# Editing an antibody Fv against bacterial cytochrome B5

The target is a bacterial cytochrome B5. Its site consists mostly of loops near the two ends of the sequence shown, plus neighbouring loop and strand residues.

Target sequence: MKVFTKEELSKHNGKNNVLAYIAYKGKVYDVSQSFLWRRGSHQVLHEAGKDLTRELEEAPHGPELLERVPIIGILEPD

Starting Fv: VH: QVQLVQSGAEVAKPGTSVKLSCKASGYTSTINLTQWVKQRPGQGLEWIGTIDDENGNIGYAQKFQGKATLTADKSSKTVYMHLSSLASEDSAVYYCARHETIFRGTQLYWGQGTSVTVSS VL: DIVMTQSHLSMSTSLGDPVSITCKASQDVENFVAWYQQKPGQSPRRLIYSASRRDIGVPDRFTGSGAGTDFTFTISSVQAEDLAVYYCQQVYKSPDTFGGGTKLEIK

Predicted complex (target, then binder):
Amino acid sequence: MKVFTKEELSKHNGKNNVLAYIAYKGKVYDVSQSFLWRRGSHQVLHEAGKDLTRELEEAPHGPELLERVPIIGILEPD
Amino acid sequence: QVQLVQSGAEVAKPGTSVKLSCKASGYTSTINLTQWVKQRPGQGLEWIGTIDDENGNIGYAQKFQGKATLTADKSSKTVYMHLSSLASEDSAVYYCARHETIFRGTQLYWGQGTSVTVSS
Amino acid sequence: DIVMTQSHLSMSTSLGDPVSITCKASQDVENFVAWYQQKPGQSPRRLIYSASRRDIGVPDRFTGSGAGTDFTFTISSVQAEDLAVYYCQQVYKSPDTFGGGTKLEIK
Repeated sequence: MKVFTKEELSKHNGKNNVLAYIAYKGKVYDVSQSFLWRRGSHQVLHEAGKDLTRELEEAPHGPELLERVPIIGILEPD
Repeated sequence: QVQLVQSGAEVAKPGTSVKLSCKASGYTSTINLTQWVKQRPGQGLEWIGTIDDENGNIGYAQKFQGKATLTADKSSKTVYMHLSSLASEDSAVYYCARHETIFRGTQLYWGQGTSVTVSS
Repeated sequence: DIVMTQSHLSMSTSLGDPVSITCKASQDVENFVAWYQQKPGQSPRRLIYSASRRDIGVPDRFTGSGAGTDFTFTISSVQAEDLAVYYCQQVYKSPDTFGGGTKLEIK
């Protein structure tokens, strides 16, 4: 299981053909193929490459967007 | 501190199955990722797979597809590995290891290992 | 699968001497390599992750370096308690494969 820094995570922002990753509660998820991030939530959670723990907890049904999304790593705490 | 306690040694006949357990105790974080590793006598380490006991996400090494089945009981903080169709090459020590996040970084905690002996 | 190759099955050293153990990946794994120590009869212990970062409580004499395909684990001054088998592991791409191990022995 990969260990990411915030800097390493930020490189995976879904732009320029790179994969899109987000972090939630210390786990890193690959959201590149998730249609939920394309259909319902991209306006609120439009920036991959970030720790979105607060944003997902504050959004209605936020954490449910990560159902069946692959876990690929761990985010190292600051 | 987290402690991982694995189930006791198993002696089994070829063609049967066993279910190994790995229980976390003490303080645990939200990571809840447990990996399993095989070590045959006098041999190196083999990665079997990883389970997230929070959401049931599982990844296996191809070699262990159909041989090992990982499950979790979130309420008891216990992860299980079922080994099917046991053969002599399945005789090994099986370790669980758990990732935890603490204030100063991440740590990887290991169980004491469970010995499985397959004998005819 | 990514193959991790430790070219030396064993290495002999004297107490107080430096030792380096190498590991080669079959493809670019960036810095996603960990190093483990396993003493006789014990569970493995991770010493290094992300190629060069020490886990909490790991003494300063243990260091790691490398990126891409070539990785090195170094003990700057070998002590008696360092007698163990050392494994590299890539965590770049599942499955998270280990090297074959290098046994450190004292002359």

Numbering is sequential along each chain. Binder residues carry VH or VL, and unprefixed residues belong to the target. Initially, VH covers K27, I71, I74 and P77, VL meets K2, V3 and E76, and both chains contact M1.

All structures and binding effects here are computed estimates that experiments would have to confirm. Each step edits the baseline, the best design so far, and is compared with it.

## Step 1: VH T to D at position 30

This CDR-H1 edit leaves predicted affinity about the same and is not kept. Threonine and aspartate both only graze K25 and K27, so the added negative charge finds no salt bridge with either lysine.

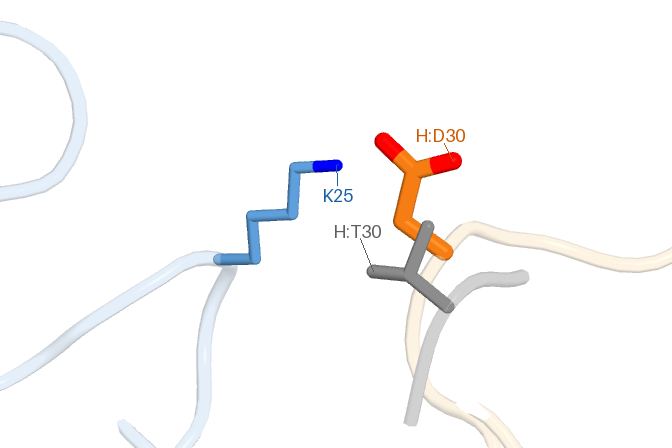
VH T to D at position 30 near K25, with the old side chain gray, the new one orange and the target blue. Dashes in these pictures mark polar contacts in a single prediction; only those that persist from model to model count as bonds in the text.

## Step 2: VH H to D at position 99 and T to S at position 101

Predicted affinity decreases, and both CDR-H3 edits are dropped. In the baseline, VH H99 rests against M1 and I74, and VH T101 against P77. The variant cannot be placed reliably, so lost nonpolar packing by the smaller side chains is only a possible explanation.

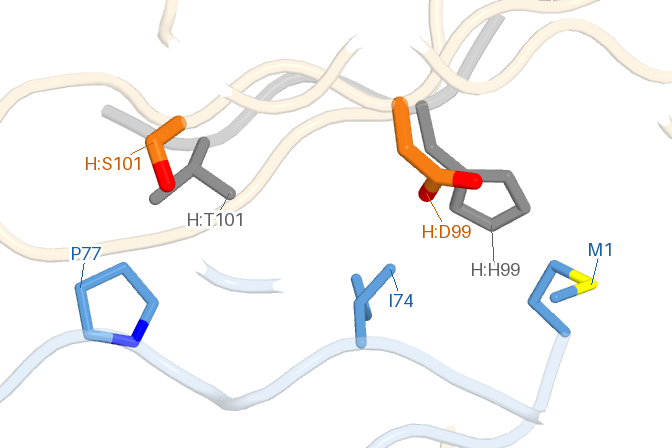
VH H to D at position 99 and T to S at position 101, with M1, I74 and P77.

## Step 3: VH G to F at position 105

The edit is predicted to be harmless but no improvement, so the baseline stands. This CDR-H3 glycine brushes P77, while phenylalanine finds no stable partner. Elsewhere, VH R104 gains a hydrogen bond to the D78 backbone, VL S50 gains one to K2, and VL F32 meets F4, but VL Y92 loses its backbone bond to K2.

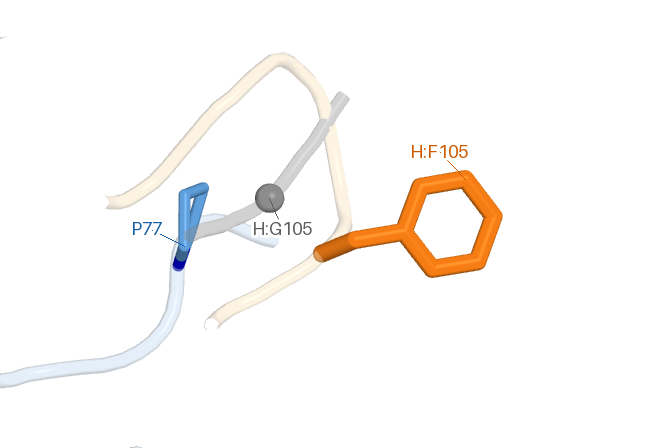
VH G to F at position 105, near P77.

## Step 4: VH L to I at position 33 and T to Y at position 101

Predicted affinity holds steady, and neither edit is kept. In CDR-H1, VH I33 trades leucine's contact with I71 for M1 and K27. VH Y101 retains P77, reaches G26 and hydrogen-bonds to the L75 backbone. The extra contacts bring the pair no net benefit.

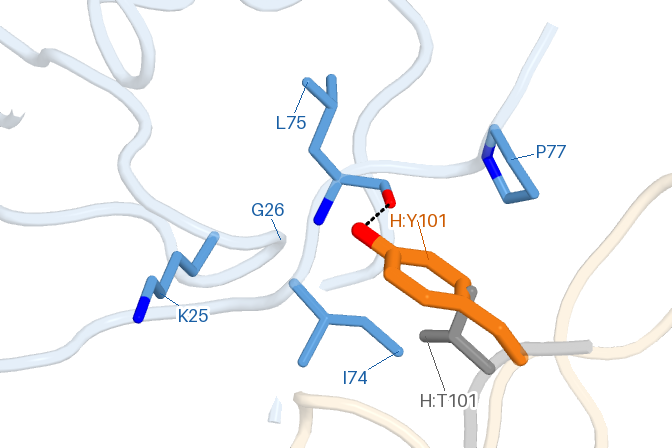
VH T to Y at position 101, with G26, L75 and P77.

## Step 5: VH L to Y at position 33

This edit is predicted to be very harmful and is discarded. VH L33 lies against I71, whereas tyrosine leaves the complex without a dependable model. Its long, rigid ring may not fit here.

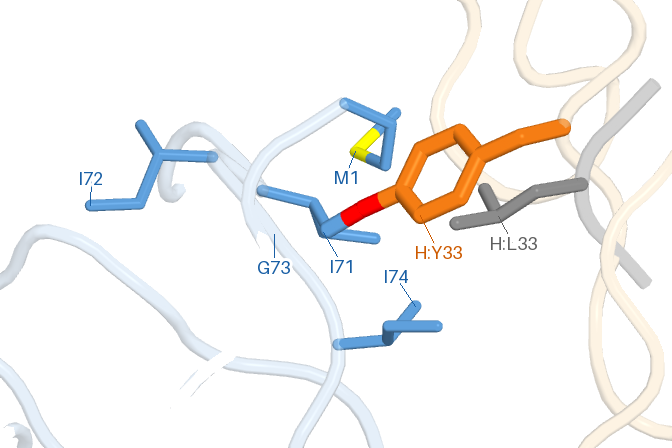
VH L to Y at position 33, with M1, I71 and I74.

## Step 6: VH N to Q at position 57 and T to V at position 106

Predicted affinity increases, and both edits enter the baseline. In CDR-H2, the longer VH Q57 keeps asparagine's hydrogen bond to the V69 backbone and its packing with I71, adding an I71 backbone bond and contact with P70. In CDR-H3, VH V106 replaces a hydroxyl with a methyl and settles against I74 and E76, which threonine only skimmed. VH T30 also gains contact with K25, while VH T50 leaves M1. This step cannot divide the credit between the edits.

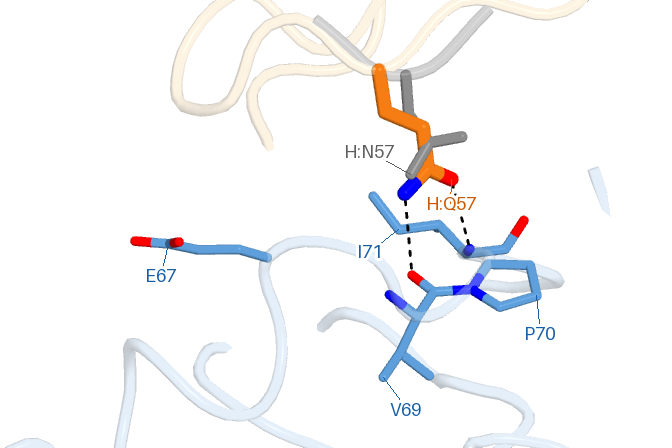
VH N to Q at position 57, with V69, P70 and I71.

## Step 7: VH T to G at position 30 and VL F to L at position 32

The pair is predicted to be harmful and is dropped. VH G30 gives up threonine's packing against K25 and its hydrogen bond to that residue's backbone. In CDR-L1, VL L32 still contacts K2, but the VL Y92 backbone bond to K2 disappears. Either edit could be responsible.

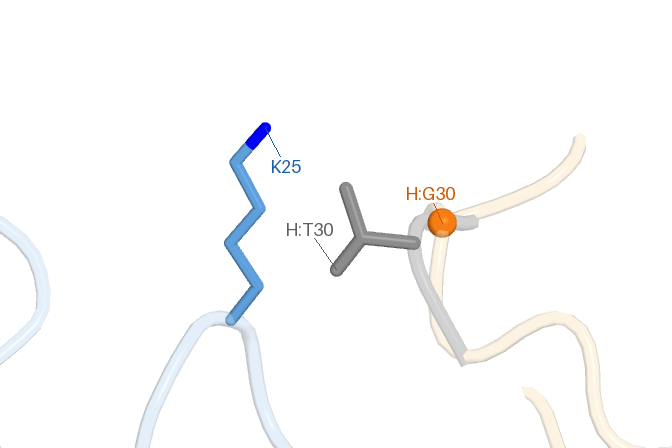
VH T to G at position 30, beside K25.

## Step 8: VH H to Y at position 99

Tyrosine is predicted to be helpful and joins the baseline. At this stage histidine packs only against I74. VH Y99 covers both I74 and M1 and hydrogen-bonds to the M1 backbone, suggesting that a larger ring with a hydroxyl suits this nonpolar patch with its accessible backbone. VH V106 also gains V3, while VH T30 loses its K25 packing.

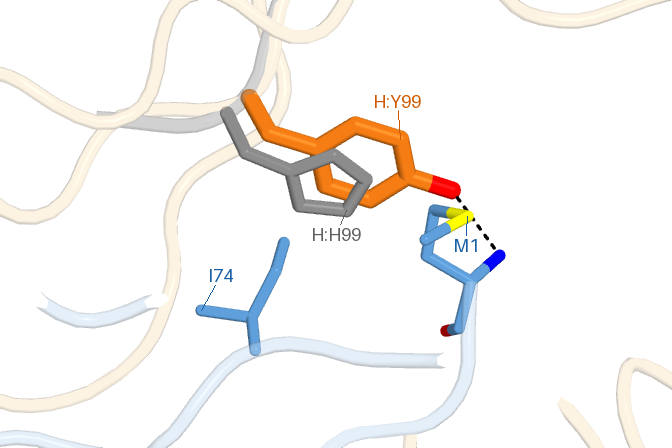
VH H to Y at position 99, with M1 and I74.

## Step 9: VH E to D at position 54

Predicted affinity is essentially unchanged, and the baseline stays. In CDR-H2, the shorter VH D54 forms a salt bridge with K27, which glutamate hardly contacts. VL Y49 loses its hydrogen bond to E76, possibly offsetting the gain.

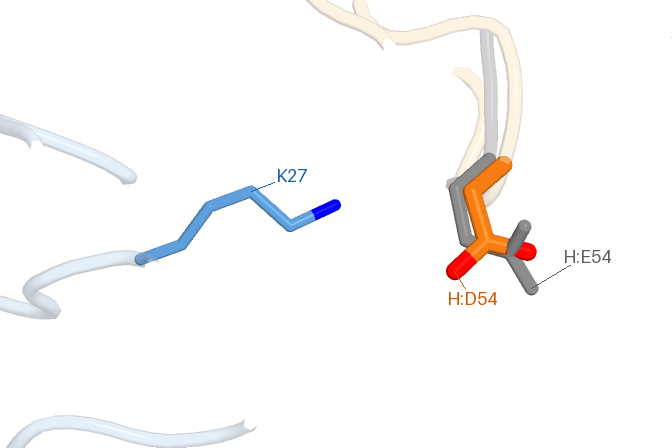
VH E to D at position 54, beside K27.

## Step 10: VL Y to F at position 49 and V to Y at position 91

Predicted affinity decreases sharply, and both edits are discarded. In the baseline, framework residue VL Y49 contacts V3 and hydrogen-bonds to E76, while VL V91 in CDR-L3 sits against M1. The variant yields no trustworthy binding arrangement. Crowding at M1, the missing hydroxyl at VL position 49, or both may be the cause.

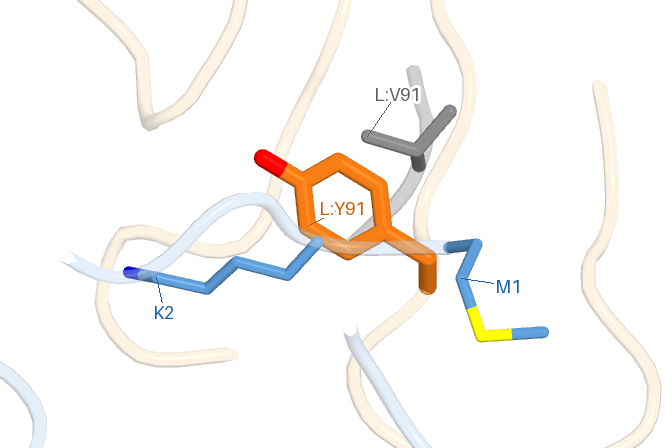
VL V to Y at position 91, with M1 and K2.

## Step 11: VL F to I at position 32

Isoleucine is predicted to be strongly harmful, so phenylalanine stays. VL F32 spans K2 and F4, but VL I32 reaches only K2. E8 loses its hydrogen bond with VL N31 and its salt bridge with VL R53, and VH V106 leaves E76. The flat ring may help seat this whole edge of the interface.

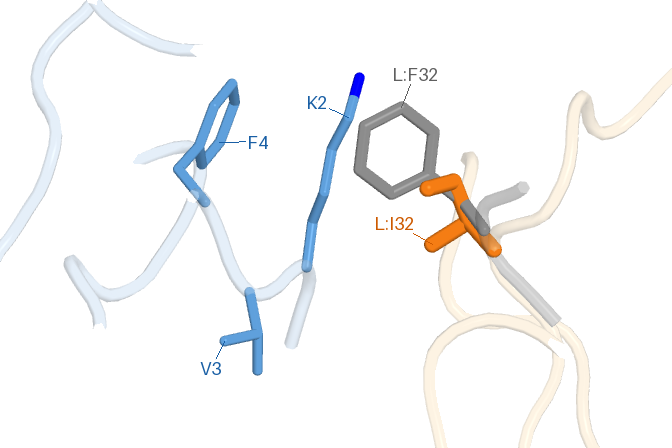
VL F to I at position 32, with K2, V3 and F4.

## Step 12: VH T to D at position 30

On the current baseline, this edit is again predicted to be harmless and is not kept. VH T30 hydrogen-bonds to the K25 backbone, whereas VH D30 merely brushes K27. That bond therefore seems dispensable.

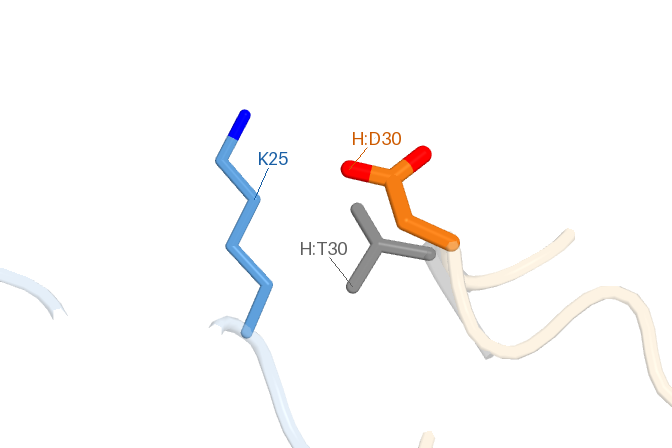
VH T to D at position 30, near K25.

## Step 13: VL N to H at position 31 and D to E at position 96

Together these edits increase predicted affinity and are carried forward. VL H31 in CDR-L1 hydrogen-bonds to E8, as asparagine did. VL E96 in CDR-L3 likewise preserves aspartate's bond to the M1 backbone. The unchanged contacts do not explain the gain, and neither edit can be credited alone.

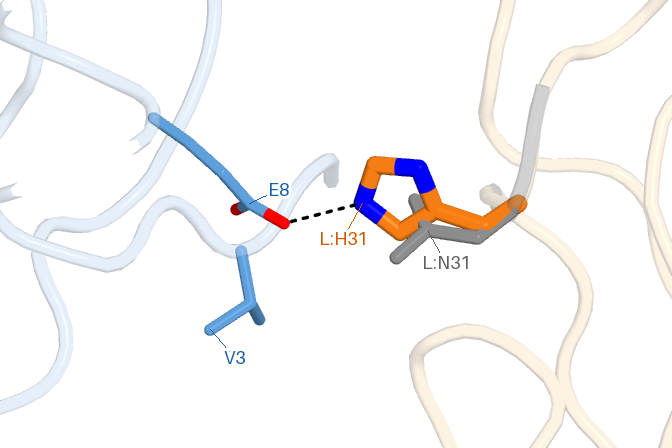
VL N to H at position 31, with V3 and E8.

## Step 14: VH E to D at position 54 and VL Y to D at position 92

Predicted affinity hardly moves, so neither edit is kept. This time VH D54, like glutamate, only grazes K27. VL D92 in CDR-L3 keeps its backbone hydrogen bond to K2 and replaces ring packing with a salt bridge, perhaps an equally useful way to hold that lysine.

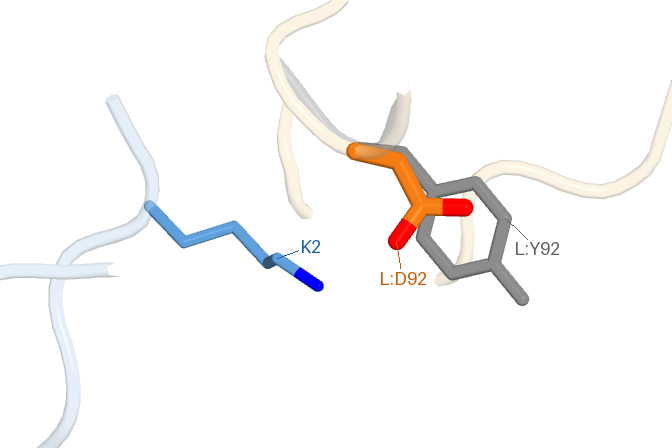
VL Y to D at position 92, beside K2.

## Step 15: VH L to R at position 33 and VL Y to M at position 49

The combination is predicted to be harmful and is dropped. VH L33 now contacts M1, K27 and I74, of which arginine retains only M1. VL M49 preserves the V3 contact. Packing is also lost between VH D52 and I71 and between VH V106 and E76. A long cation may fit poorly beside K27, though the edits are not separated.

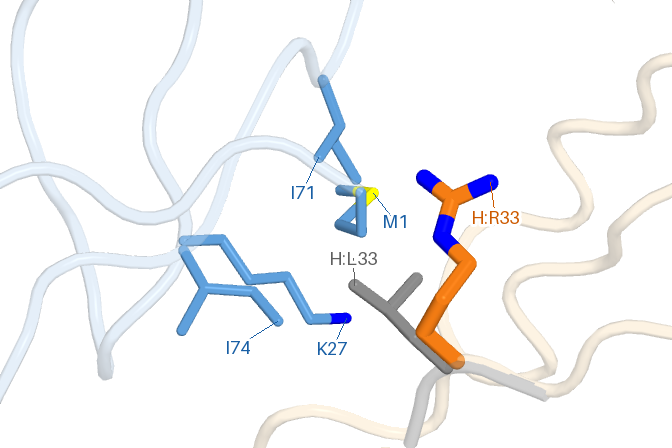
VH L to R at position 33, with M1, K27, I71 and I74.

## Step 16: VH I to V at position 31

Valine is predicted to be harmless, but the baseline retains isoleucine. Both CDR-H1 residues lie against G26 and I74 and hydrogen-bond to K27 through their own backbone, so the extra carbon appears unnecessary.

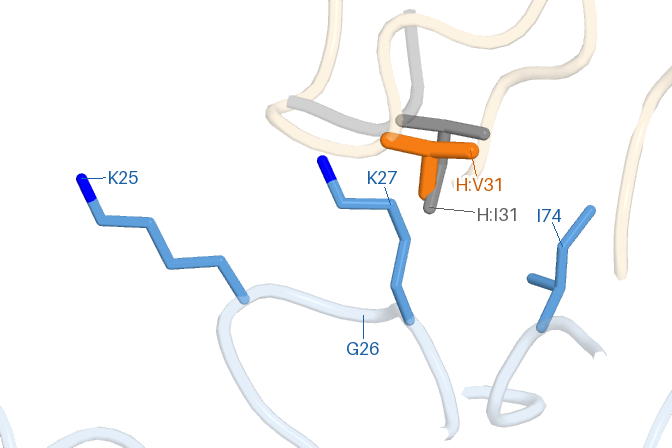
VH I to V at position 31, with G26, K27 and I74.

## Step 17: VL E to I at position 96

Predicted affinity decreases, and glutamate stays. Isoleucine's side chain cannot reproduce the hydrogen bond to the M1 backbone and makes no lasting target contact. VH V106 also loses E76. The M1 backbone appears to prefer a polar partner here.

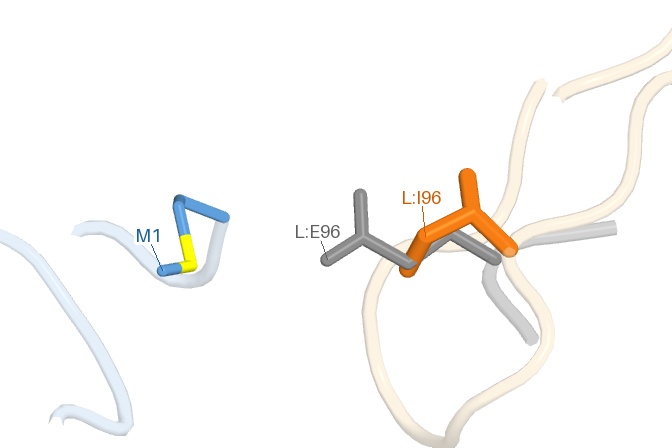
VL E to I at position 96, near M1.

## Step 18: VH Q to N at position 57

This reversal leaves predicted affinity about level, and glutamine is retained. VH Q57 bonds to the V69 and I71 backbones and rests against I71, while VH N57 holds no stable contact. VH V106 again loses E76. These losses cost little, hinting that VH V106 mattered more in step 6, although the baseline has since changed.

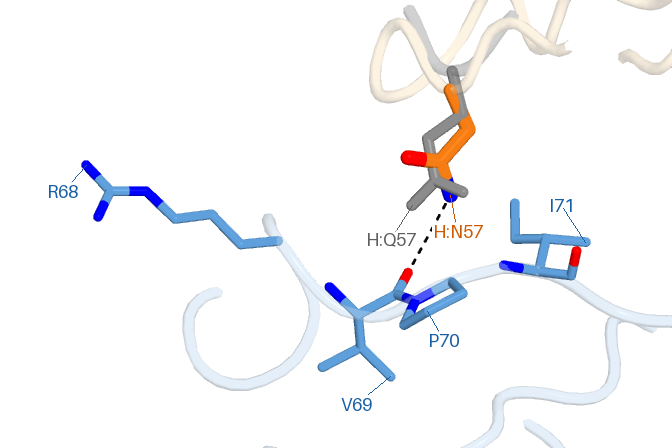
VH Q to N at position 57, with V69, P70 and I71.

## The resulting design

The best design is the baseline from step 13, with predicted affinity far above the start and a confidently modelled interface. It carries VH Q57, VH Y99, VH V106, VL H31 and VL E96.

Final Fv: VH: QVQLVQSGAEVAKPGTSVKLSCKASGYTSTINLTQWVKQRPGQGLEWIGTIDDENGQIGYAQKFQGKATLTADKSSKTVYMHLSSLASEDSAVYYCARYETIFRGVQLYWGQGTSVTVSS VL: DIVMTQSHLSMSTSLGDPVSITCKASQDVEHFVAWYQQKPGQSPRRLIYSASRRDIGVPDRFTGSGAGTDFTFTISSVQAEDLAVYYCQQVYKSPETFGGGTKLEIK

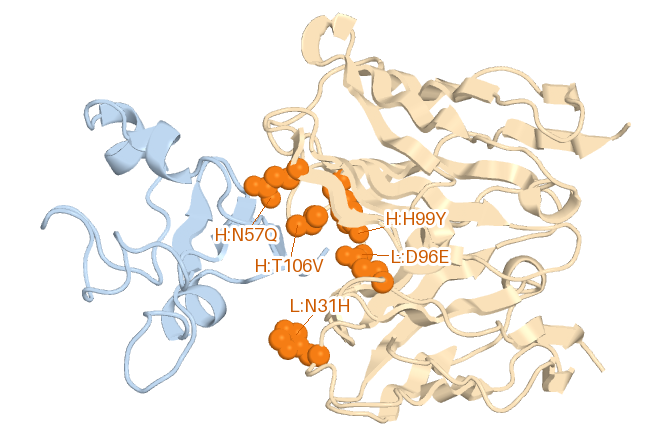
The whole final complex, with the target pale blue, the binder pale orange and side chains that differ from the start as orange spheres.

## What this target wants from a binder

The predictions favor nonpolar cover over M1, V3 and I74, combined with hydrogen bonds to the M1 backbone. VH Y99 supplies both packing and a bond, and is the only edit that helps in isolation. Around it, they favor medium aliphatic residues at VH positions 31 and 33, an aromatic ring at VL position 32, and an acidic side chain at VL position 96. VH V106 and VL H31 belong to helpful pairs, so their individual value is less certain.

The predictions argue against tyrosine at VH position 33 and isoleucine at VL positions 32 and 96. Paired edits also cast doubt on VH R33, VH D99 and VL Y91. Extra salt bridges to K2 or K27 bring no net predicted gain in the variants tried.